# Designing a minibinder for nuclear transport factor 2

The target is nuclear transport factor 2 from Dikarya, a protein that helps carry Ran into the nucleus.

Target sequence: MADYTAVAEQFITYYYSTFDKNMPGLSGLYRPNSLLTFESTQTQGANDIAEKLVSLPFQKVEHQVATKDAQPIPGGGIVVLVTGALKVDDSPAPLNFAQTFILLPEGGSYYVSHDIFKLVYPA

Starting binder, 77 residues: LERIIREILDYLERLVRELERSGRPDRFAYVVFYLIRYARRVMKENGVSKEEYEYVYNEVMREVERVGREYERRLRQ

A model of the two together, with the target as the first chain:
């Protein structure tokens, strides 16, 4: 059986650590066919996705992961769902978010083929 | 502190009106990010203490969450 839970855990830790500390380093996780949907706006391709993320209007960010779930998908991929809070510019009131990744295998490792991020407001 | 809260909420209202004119209600996250930056600047310029900062921010974010829920509802229509 695939170790998709361990892969997802390691990915989540790496992704948010890199996002919060060295956001340009995320470009290596994406490929030309990768899709990012950020608040319903799509961006395709590793370079354009990296530019989109660097352009976000905050100086500091911290992802505080609350829940994480993963499932295997056909073709050796993994779907990952994260919920948590995003702390922007040392704000004392973090923003709730949900983020979904599709990880696909490549050369003994994984890359992000799909990435969906949304802020969540309590109903 | 109420004048500071009002100033920040007035800015939120302007950002929301601009968002509504853009026809892109899915862009509300950007409104939130810009508002946070603006609120920090206003509170810093007015010498707001740490305790007062948290109070002001919580009052502002209550309104942000209300507006955000309304925008998500509109996206479903």
């Amino acid at each position: 059986m695939a170790d998709y839970t361990a892969v997802a855990e390691q990915f989540i830790t790496y992704y948010y650590s890199t996002f919060d500390k060295n956001m340009p380093g995320l470009s290596g996780l994406y490929r030309p066919n990768s899709l990012l949907t950020f608040e319903s706006t799509q961006t395709q391709g590793a370079n354009d996705i990296a530019e989109k993320l660097v352009s976000l209007p905050f100086q500091k960010v911290e992802h505080q992961v609350a829940t994480k779930d993963a499932q295997p998908i056909p073709g050796g991929g993994i779907v990952v769902l994260v919920t948590g809070a995003l702390k922007v510019d040392d704000s004392p009131a973090p923003l709730n978010f949900a983020q979904t990744f599709i990880l696909l295998p490549e050369g003994g490792s994984y890359y992000v083929s799909h990435d969906i991020f949304k802020l969540v407001y309590p109903a | 502190l109420e004048r500071i809260i009002r100033e920040i909420l007035d800015y939120l209202e302007r950002l929301v009106r601009e968002l509504e004119r853009s026809g892109r209600p899915d862009r509300f996250a950007y409104v939130v990010f810009y508002l946070i930056r603006y609120a920090r600047r206003v509170m810093k310029e007015n010498g707001v203490s740490k305790e007062e900062y948290e109070y002001v921010y919580n009052e502002v974010m209550r309104e942000v969450e209300r507006v955000g829920r309304e925008y998500e509802r509109r996206l479903r229509q």

The target's site combines hydrophobic side chains (Phe38, Pro57, Val88, Leu95), polar ones (Glu39, Thr41, Lys52), a loop from Asp89 to Ala93, and a tail from Tyr121 to Ala123. All structures and binding outcomes here are computed, not measured. Each mutant is a version of the running best binder and is compared with it.

## 1. G68E

Binder Gly68, in helix 3, grazes target Tyr121. Is G68E worth making?

Probably not; binding is predicted to fall. No reliable pose emerges, but a carboxylate may sit poorly beside that aromatic ring.

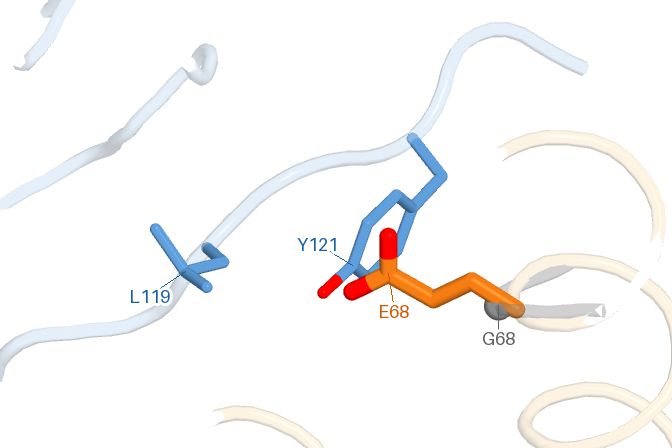
G68E on the earlier pose near target Leu119 and Tyr121, with the old side chain gray, the new orange and target residues blue. Throughout, dashed lines are the polar contacts of just the one model drawn; the discussion ignores those that don't recur across predictions.

## 2. Y30V/I36H/G68V

In binder helix 2, Tyr30 rests on target Phe38, Leu56 and Pro57, and Ile36 on target Val88 and Leu95. Would Y30V/I36H/G68V strengthen binding?

No, it is predicted to weaken, and the pose is uncertain. Polar histidine may suit the hydrophobic patch poorly, though no substitution is isolated.

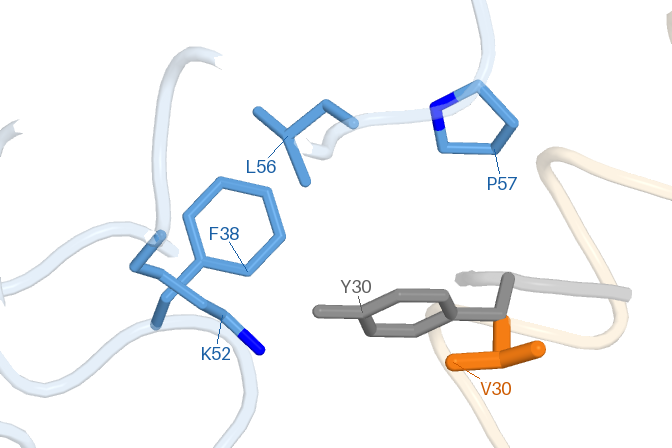
Y30V near target Phe38, Lys52, Leu56 and Pro57.

## 3. R40K/Y57K/E72Q

Binder Arg40 hydrogen-bonds to target Asp89's backbone. In helix 3, Tyr57 covers target Ser91 to Ala93, hydrogen-bonding to the serine, and Glu72 meets target Tyr121. Does R40K/Y57K/E72Q retain, exceed or fall short of the running best's binding?

It is predicted to fall short, with no dependable pose. Losing the ring against the target loop is one possible cause.

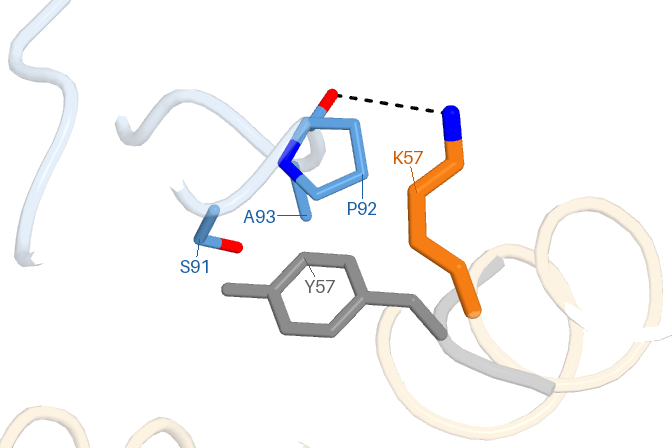
Y57K near target Ser91, Pro92 and Ala93.

## 4. R24M/M61Y/G68Q

Binder loop residue Arg24 has no stable contact, Met61 touches target Ala93, and Gly68 lies near target Tyr121. Is R24M/M61Y/G68Q tighter, looser or the same?

Looser, by prediction. Larger side chains on helix 3 could crowd the interface, but the pose is too uncertain to tell.

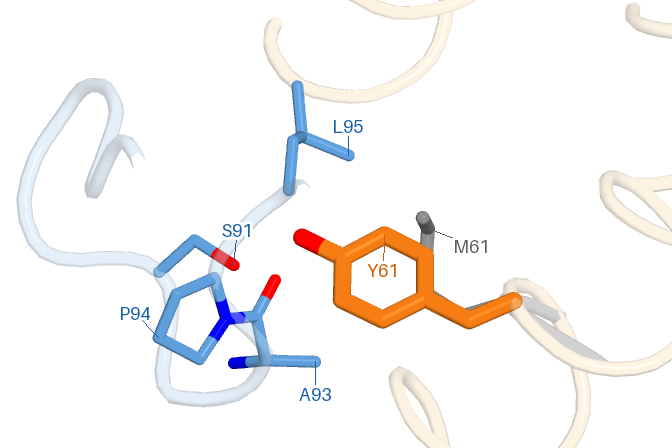
M61Y on the earlier pose near target Ala93, Pro94 and Leu95.

## 5. R27S/G68M/E72W

Binder loop residue Arg27 makes no lasting contact, while Gly68 and Glu72 face target Tyr121. Does R27S/G68M/E72W bind less well?

No, about as well in the model. Met68 and Trp72 both lie against target Tyr121, but binder Phe28 loses that ring and Arg69 loses target Ala123. Gains and losses may cancel.

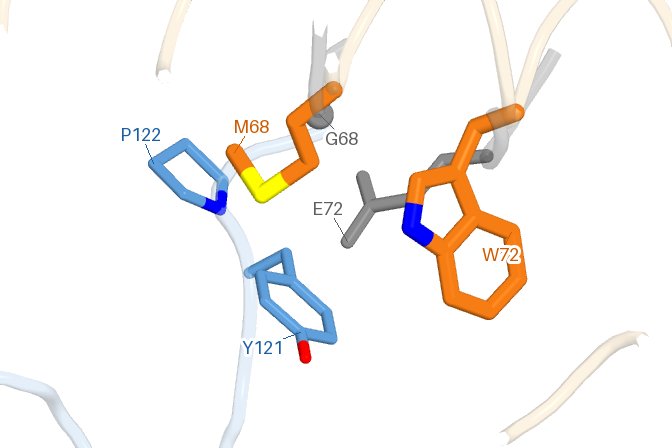
E72W and G68M near target Tyr121 and Pro122, with the old binder laid onto the new pose.

## 6. R24I/Y30R/F33Y

Binder Arg24 lacks a regular partner, Tyr30 meets target Pro57, and Phe33 nestles among target Pro57, Leu86, Val88 and Leu95. Is R24I/Y30R/F33Y worthwhile?

Probably not; weaker binding is predicted, without a trustworthy pose. Burying a hydroxyl may be costly, and Arg30 could repel target Lys52.

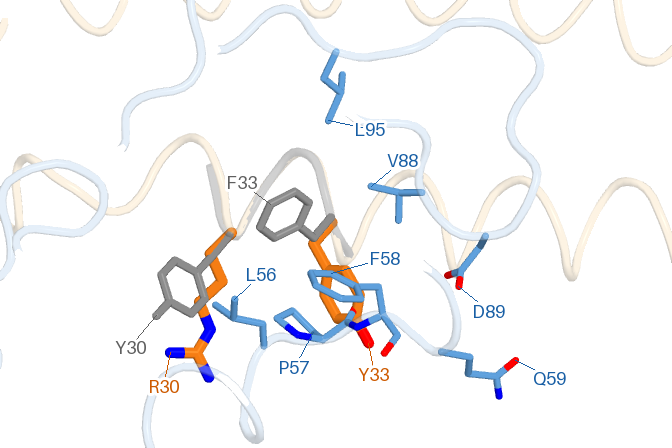
F33Y and Y30R on the earlier pose near target Leu56, Pro57, Val88 and Leu95.

## 7. Y30E/Y57W/E65N

Binder Tyr30 contacts target Phe38, Leu56 and Pro57, Tyr57 covers the target's Ser91 loop, and Glu65 touches target Pro122. Would Y30E/Y57W/E65N bind more strongly?

No, predicted binding stays about the same. Glu30 trades hydrophobic packing for a salt bridge with target Lys52. Trp57 covers the loop without the hydrogen bond, and Asn65 still meets target Pro122.

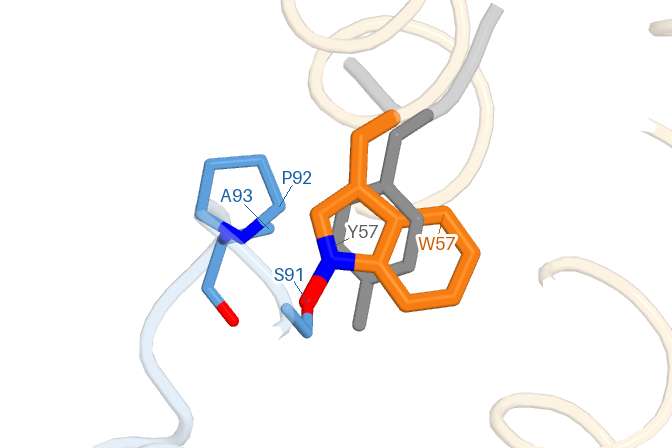
Y57W near target Ser91, Pro92 and Ala93.

## 8. Y30E/E65N/E72Q

Binder Tyr30 lies on target Pro57 and its neighbours, while Glu65 and Glu72 touch the target's tail. How does Y30E/E65N/E72Q compare with the running best?

It exceeds it in predicted binding, and all three substitutions carry forward. Glu30 pairs with target Lys52 and touches Pro57, and Asn65 meets target Tyr121 and Pro122. Gln72 hydrogen-bonds to target Glu39 and the Leu119 backbone, plausibly because an amide can donate where a carboxylate cannot. Relative to mutant 7, both Gln72 and the retained Tyr57 could matter.

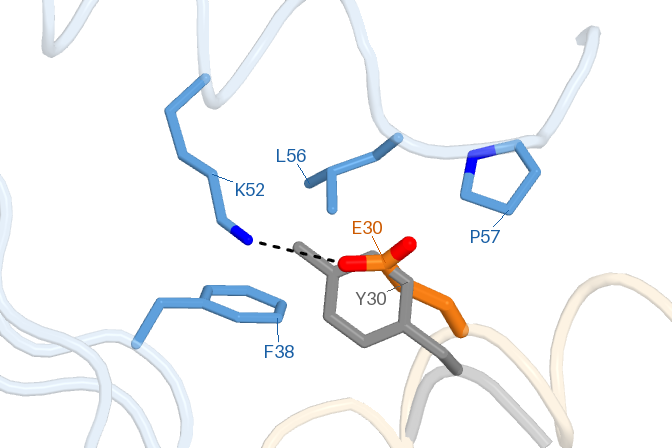
Y30E near target Phe38, Lys52, Leu56 and Pro57.

## 9. V16L/V31A/Q72E

Binder Val16 and Val31 have no steady partners on the target, whereas Gln72 bonds to target Glu39 and Leu119. What is the verdict on V16L/V31A/Q72E?

Looser binding is predicted. Glu72 still touches target Tyr121 but loses both hydrogen bonds. That supports a role for the amide, although the valine substitutions may disturb the binder's fold.

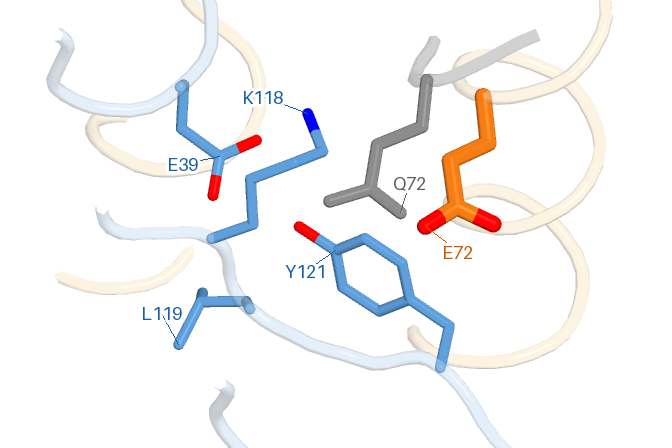
Q72E near target Glu39, Lys118, Leu119 and Tyr121.

## 10. D26A/A29Q/Y57L

Binder loop residue Asp26 hydrogen-bonds to target Thr41, Ala29 sits against target Glu39 and Leu119, and Tyr57 against target Pro92 and Ala93. Does D26A/A29Q/Y57L bind less well?

Yes, far less well by prediction, with no credible pose. Alanine cannot make the side-chain hydrogen bond, and glutamine may overfill a tight space.

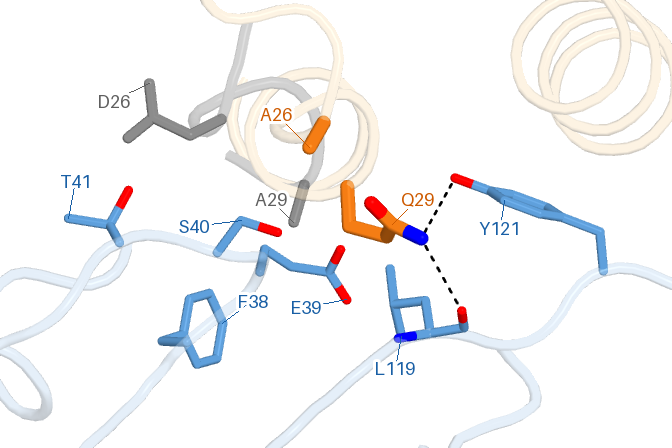
A29Q and D26A near target Glu39, Thr41 and Leu119.

## 11. V48L/Y53E/L75A

Binder Val48 and Tyr53 now make no consistent contacts, and Leu75, late in helix 3, leans on target Ser40. Is V48L/Y53E/L75A worth making?

Probably, yes. A gain is predicted, and this becomes the running best. Ala75 only brushes target Ser40, Leu48 and Glu53 find no partners, and binder Phe33 regains target Leu86. These contacts do not clearly explain the gain.

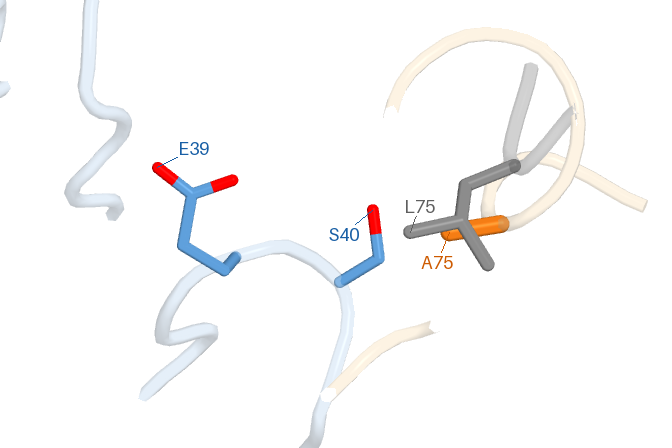
L75A near target Glu39 and Ser40.

## 12. Y34M/R40K/Y57R

Binder Tyr34 rests on target Pro57, Arg40 bonds to target Asp89's backbone, and Tyr57 covers target Ser91 to Ala93. Would Y34M/R40K/Y57R strengthen binding?

No, little change is expected. Met34 keeps the proline contact, Lys40 the hydrogen bond, and Arg57 still touches target Pro92 and Ala93. Arginine's long, flat-ended side chain may stand in for a ring.

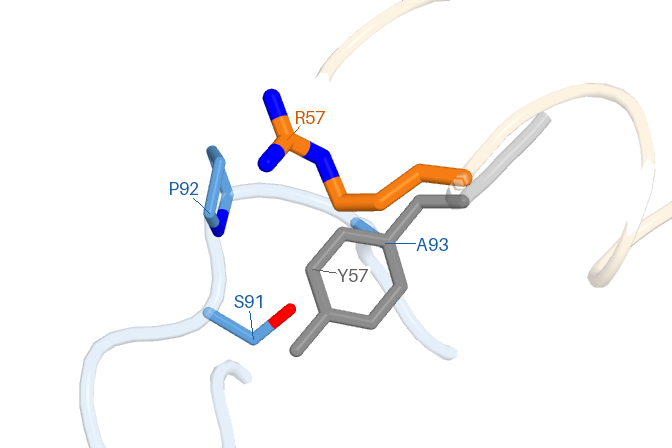
Y57R near target Ser91, Pro92 and Ala93.

## 13. R40K

Binder Arg40, in helix 2, both touches and hydrogen-bonds to target Asp89. Does R40K alone retain the running best's binding?

It is predicted to retain it. Lysine loses the packing but keeps the backbone bond, so either donor seems adequate. This makes R40K a less likely cause of mutant 3's decline.

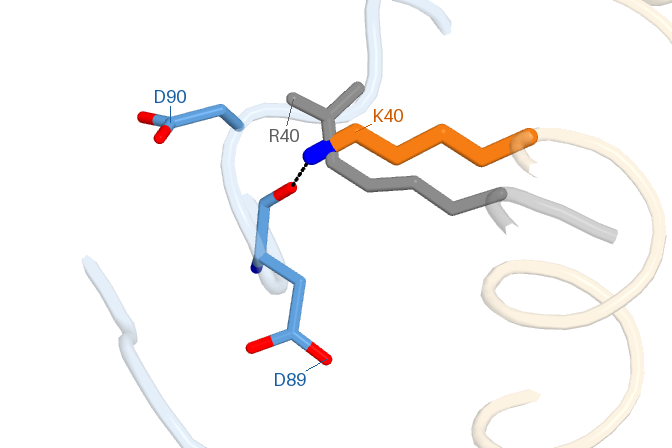
R40K near target Asp89 and Asp90.

## 14. F33H

Binder Phe33 is surrounded by target Phe38, Pro57, Phe58, Leu86, Val88 and Leu95. Is F33H tighter, looser or the same?

Much looser in the prediction, with no reliable pose. This single substitution suggests that the pocket needs a nonpolar ring, consistent with the tyrosine in mutant 6.

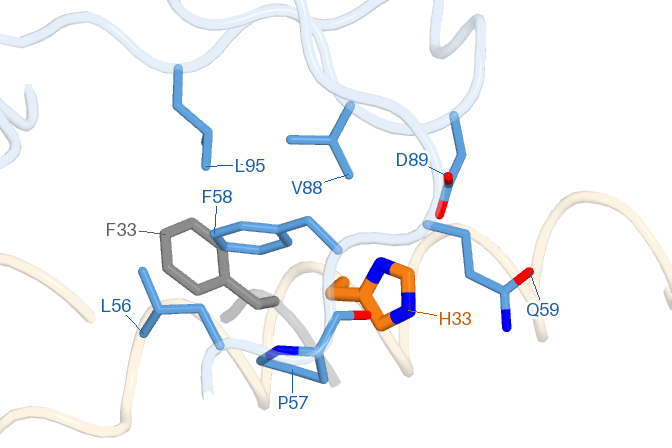
F33H near target Pro57, Phe58, Val88 and Leu95.

## 15. R76A

Binder Arg76, at the end of helix 3, only skims target Ser40. Does R76A bind less well?

No, it is predicted to bind far better and becomes the running best. Ala76 also just skims the serine, while binder Ala29 loses target Leu119 and Phe33 loses target Phe38 and Leu86. The gain belongs to R76A, but the contacts leave it unexplained.

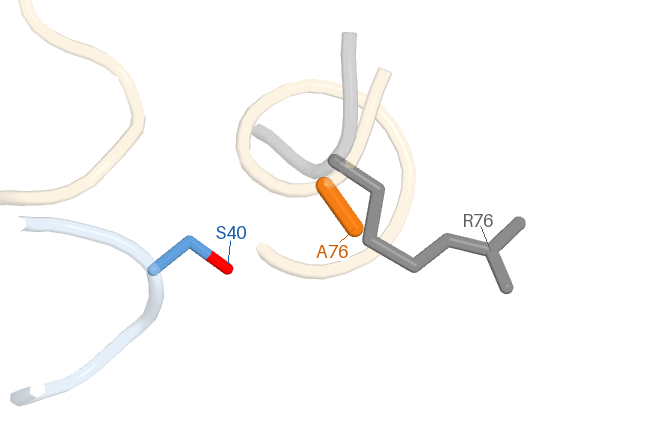
R76A near target Ser40.

## 16. Y57S/N65W/Q72M

Binder Tyr57 covers target Pro92 and Ala93, Asn65 touches target Pro122, and Gln72 bonds to target Glu39 and Leu119. Is Y57S/N65W/Q72M worth trying?

Probably not; a large drop in binding is predicted. Trp65 adds contacts with target Leu95 and Tyr121, but Ser57 reaches only target Pro92 and Met72 loses both hydrogen bonds. Binder Arg27 also approaches like-charged target Lys52. The added packing apparently cannot compensate.

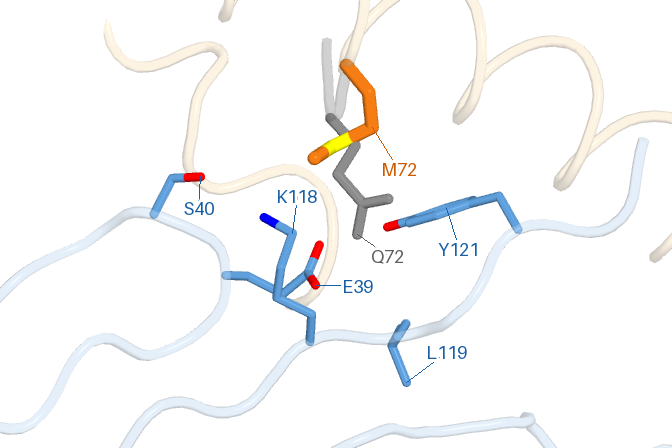
Q72M near target Glu39, Leu119 and Tyr121.

## 17. D26Q/V32F/R69H

Binder Asp26 bonds to target Thr41, Val32 touches target Leu95, and Arg69 lies along the target's tail, bonding to Pro122's backbone. Would D26Q/V32F/R69H bind more strongly?

No, predicted binding weakens sharply and the pose is unresolved. Phenylalanine may be too bulky and histidine too short, and glutamine may misplace the hydrogen bond.

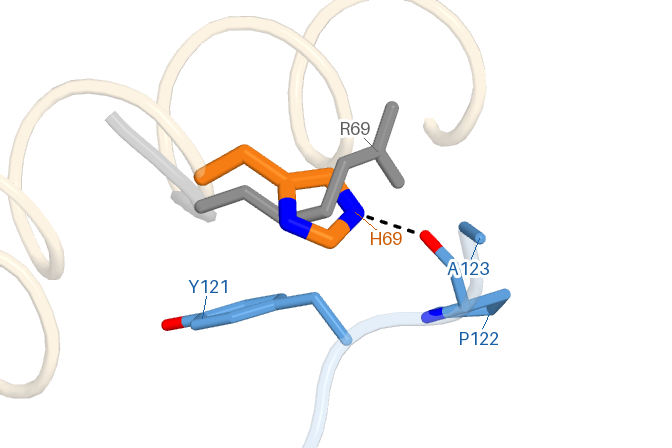
R69H near target Tyr121, Pro122 and Ala123.

## 18. V32P/I36L/A76D

Binder Val32 and Ile36 both meet target Leu95, and Ala76 grazes target Ser40. Does V32P/I36L/A76D match, exceed or fall short of the running best?

Its predicted binding falls far short. Pro32 and Leu36 keep target Leu95, Leu36 adds target Ala93, and Asp76 brushes target Lys118. The contacts reveal no cause, though proline may destabilize helix 2.

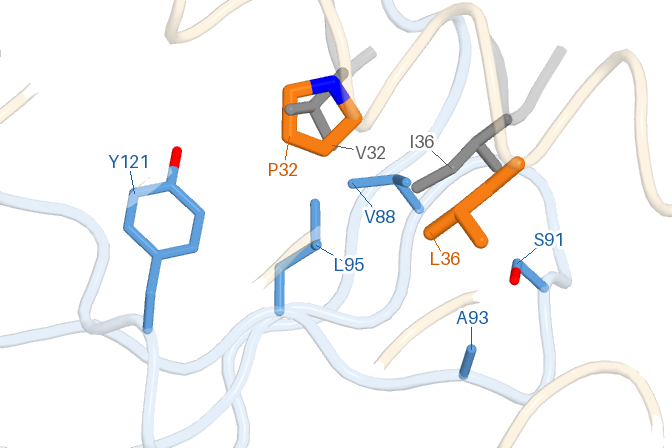
I36L and V32P near target Val88, Ala93 and Leu95.

## What this target wants

The best design is mutant 15, carrying Y30E/V48L/Y53E/E65N/E72Q/L75A/R76A. It is predicted to bind far better than the start, with a confidently modelled interface.

Final sequence: LERIIREILDYLERLVRELERSGRPDRFAEVVFYLIRYARRVMKENGLSKEEEEYVYNEVMREVNRVGREYQRRAAQ

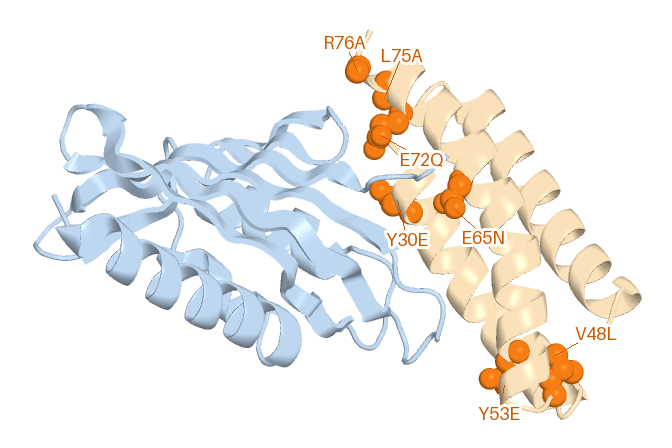
The final complex, with the target pale blue, the binder pale orange and substituted side chains as orange spheres.

The predictions favor a hydrophobic center on binder helix 2, with Phe33 in the pocket around target Pro57, Phe58, Val88 and Leu95, flanked by Val32 and Ile36. Binder Tyr57 covers target Pro92 and Ala93, where tryptophan or arginine also appears tolerable.

Around that center they favor matched polar groups: binder Asp26 for target Thr41, Glu30 for target Lys52, arginine or lysine at 40 for target Asp89's backbone, Arg69 for the target's tail, and Gln72 for target Glu39 and Leu119. Small alanines suit binder position 76 and possibly 75.

The predictions argue against histidine at binder position 33 and glutamate at 68. Less certainly, since these came in combinations, they disfavor proline in helix 2, bulk at 29 or 32, a short side chain at 57, and giving up the hydrogen bonds at 26, 69 or 72.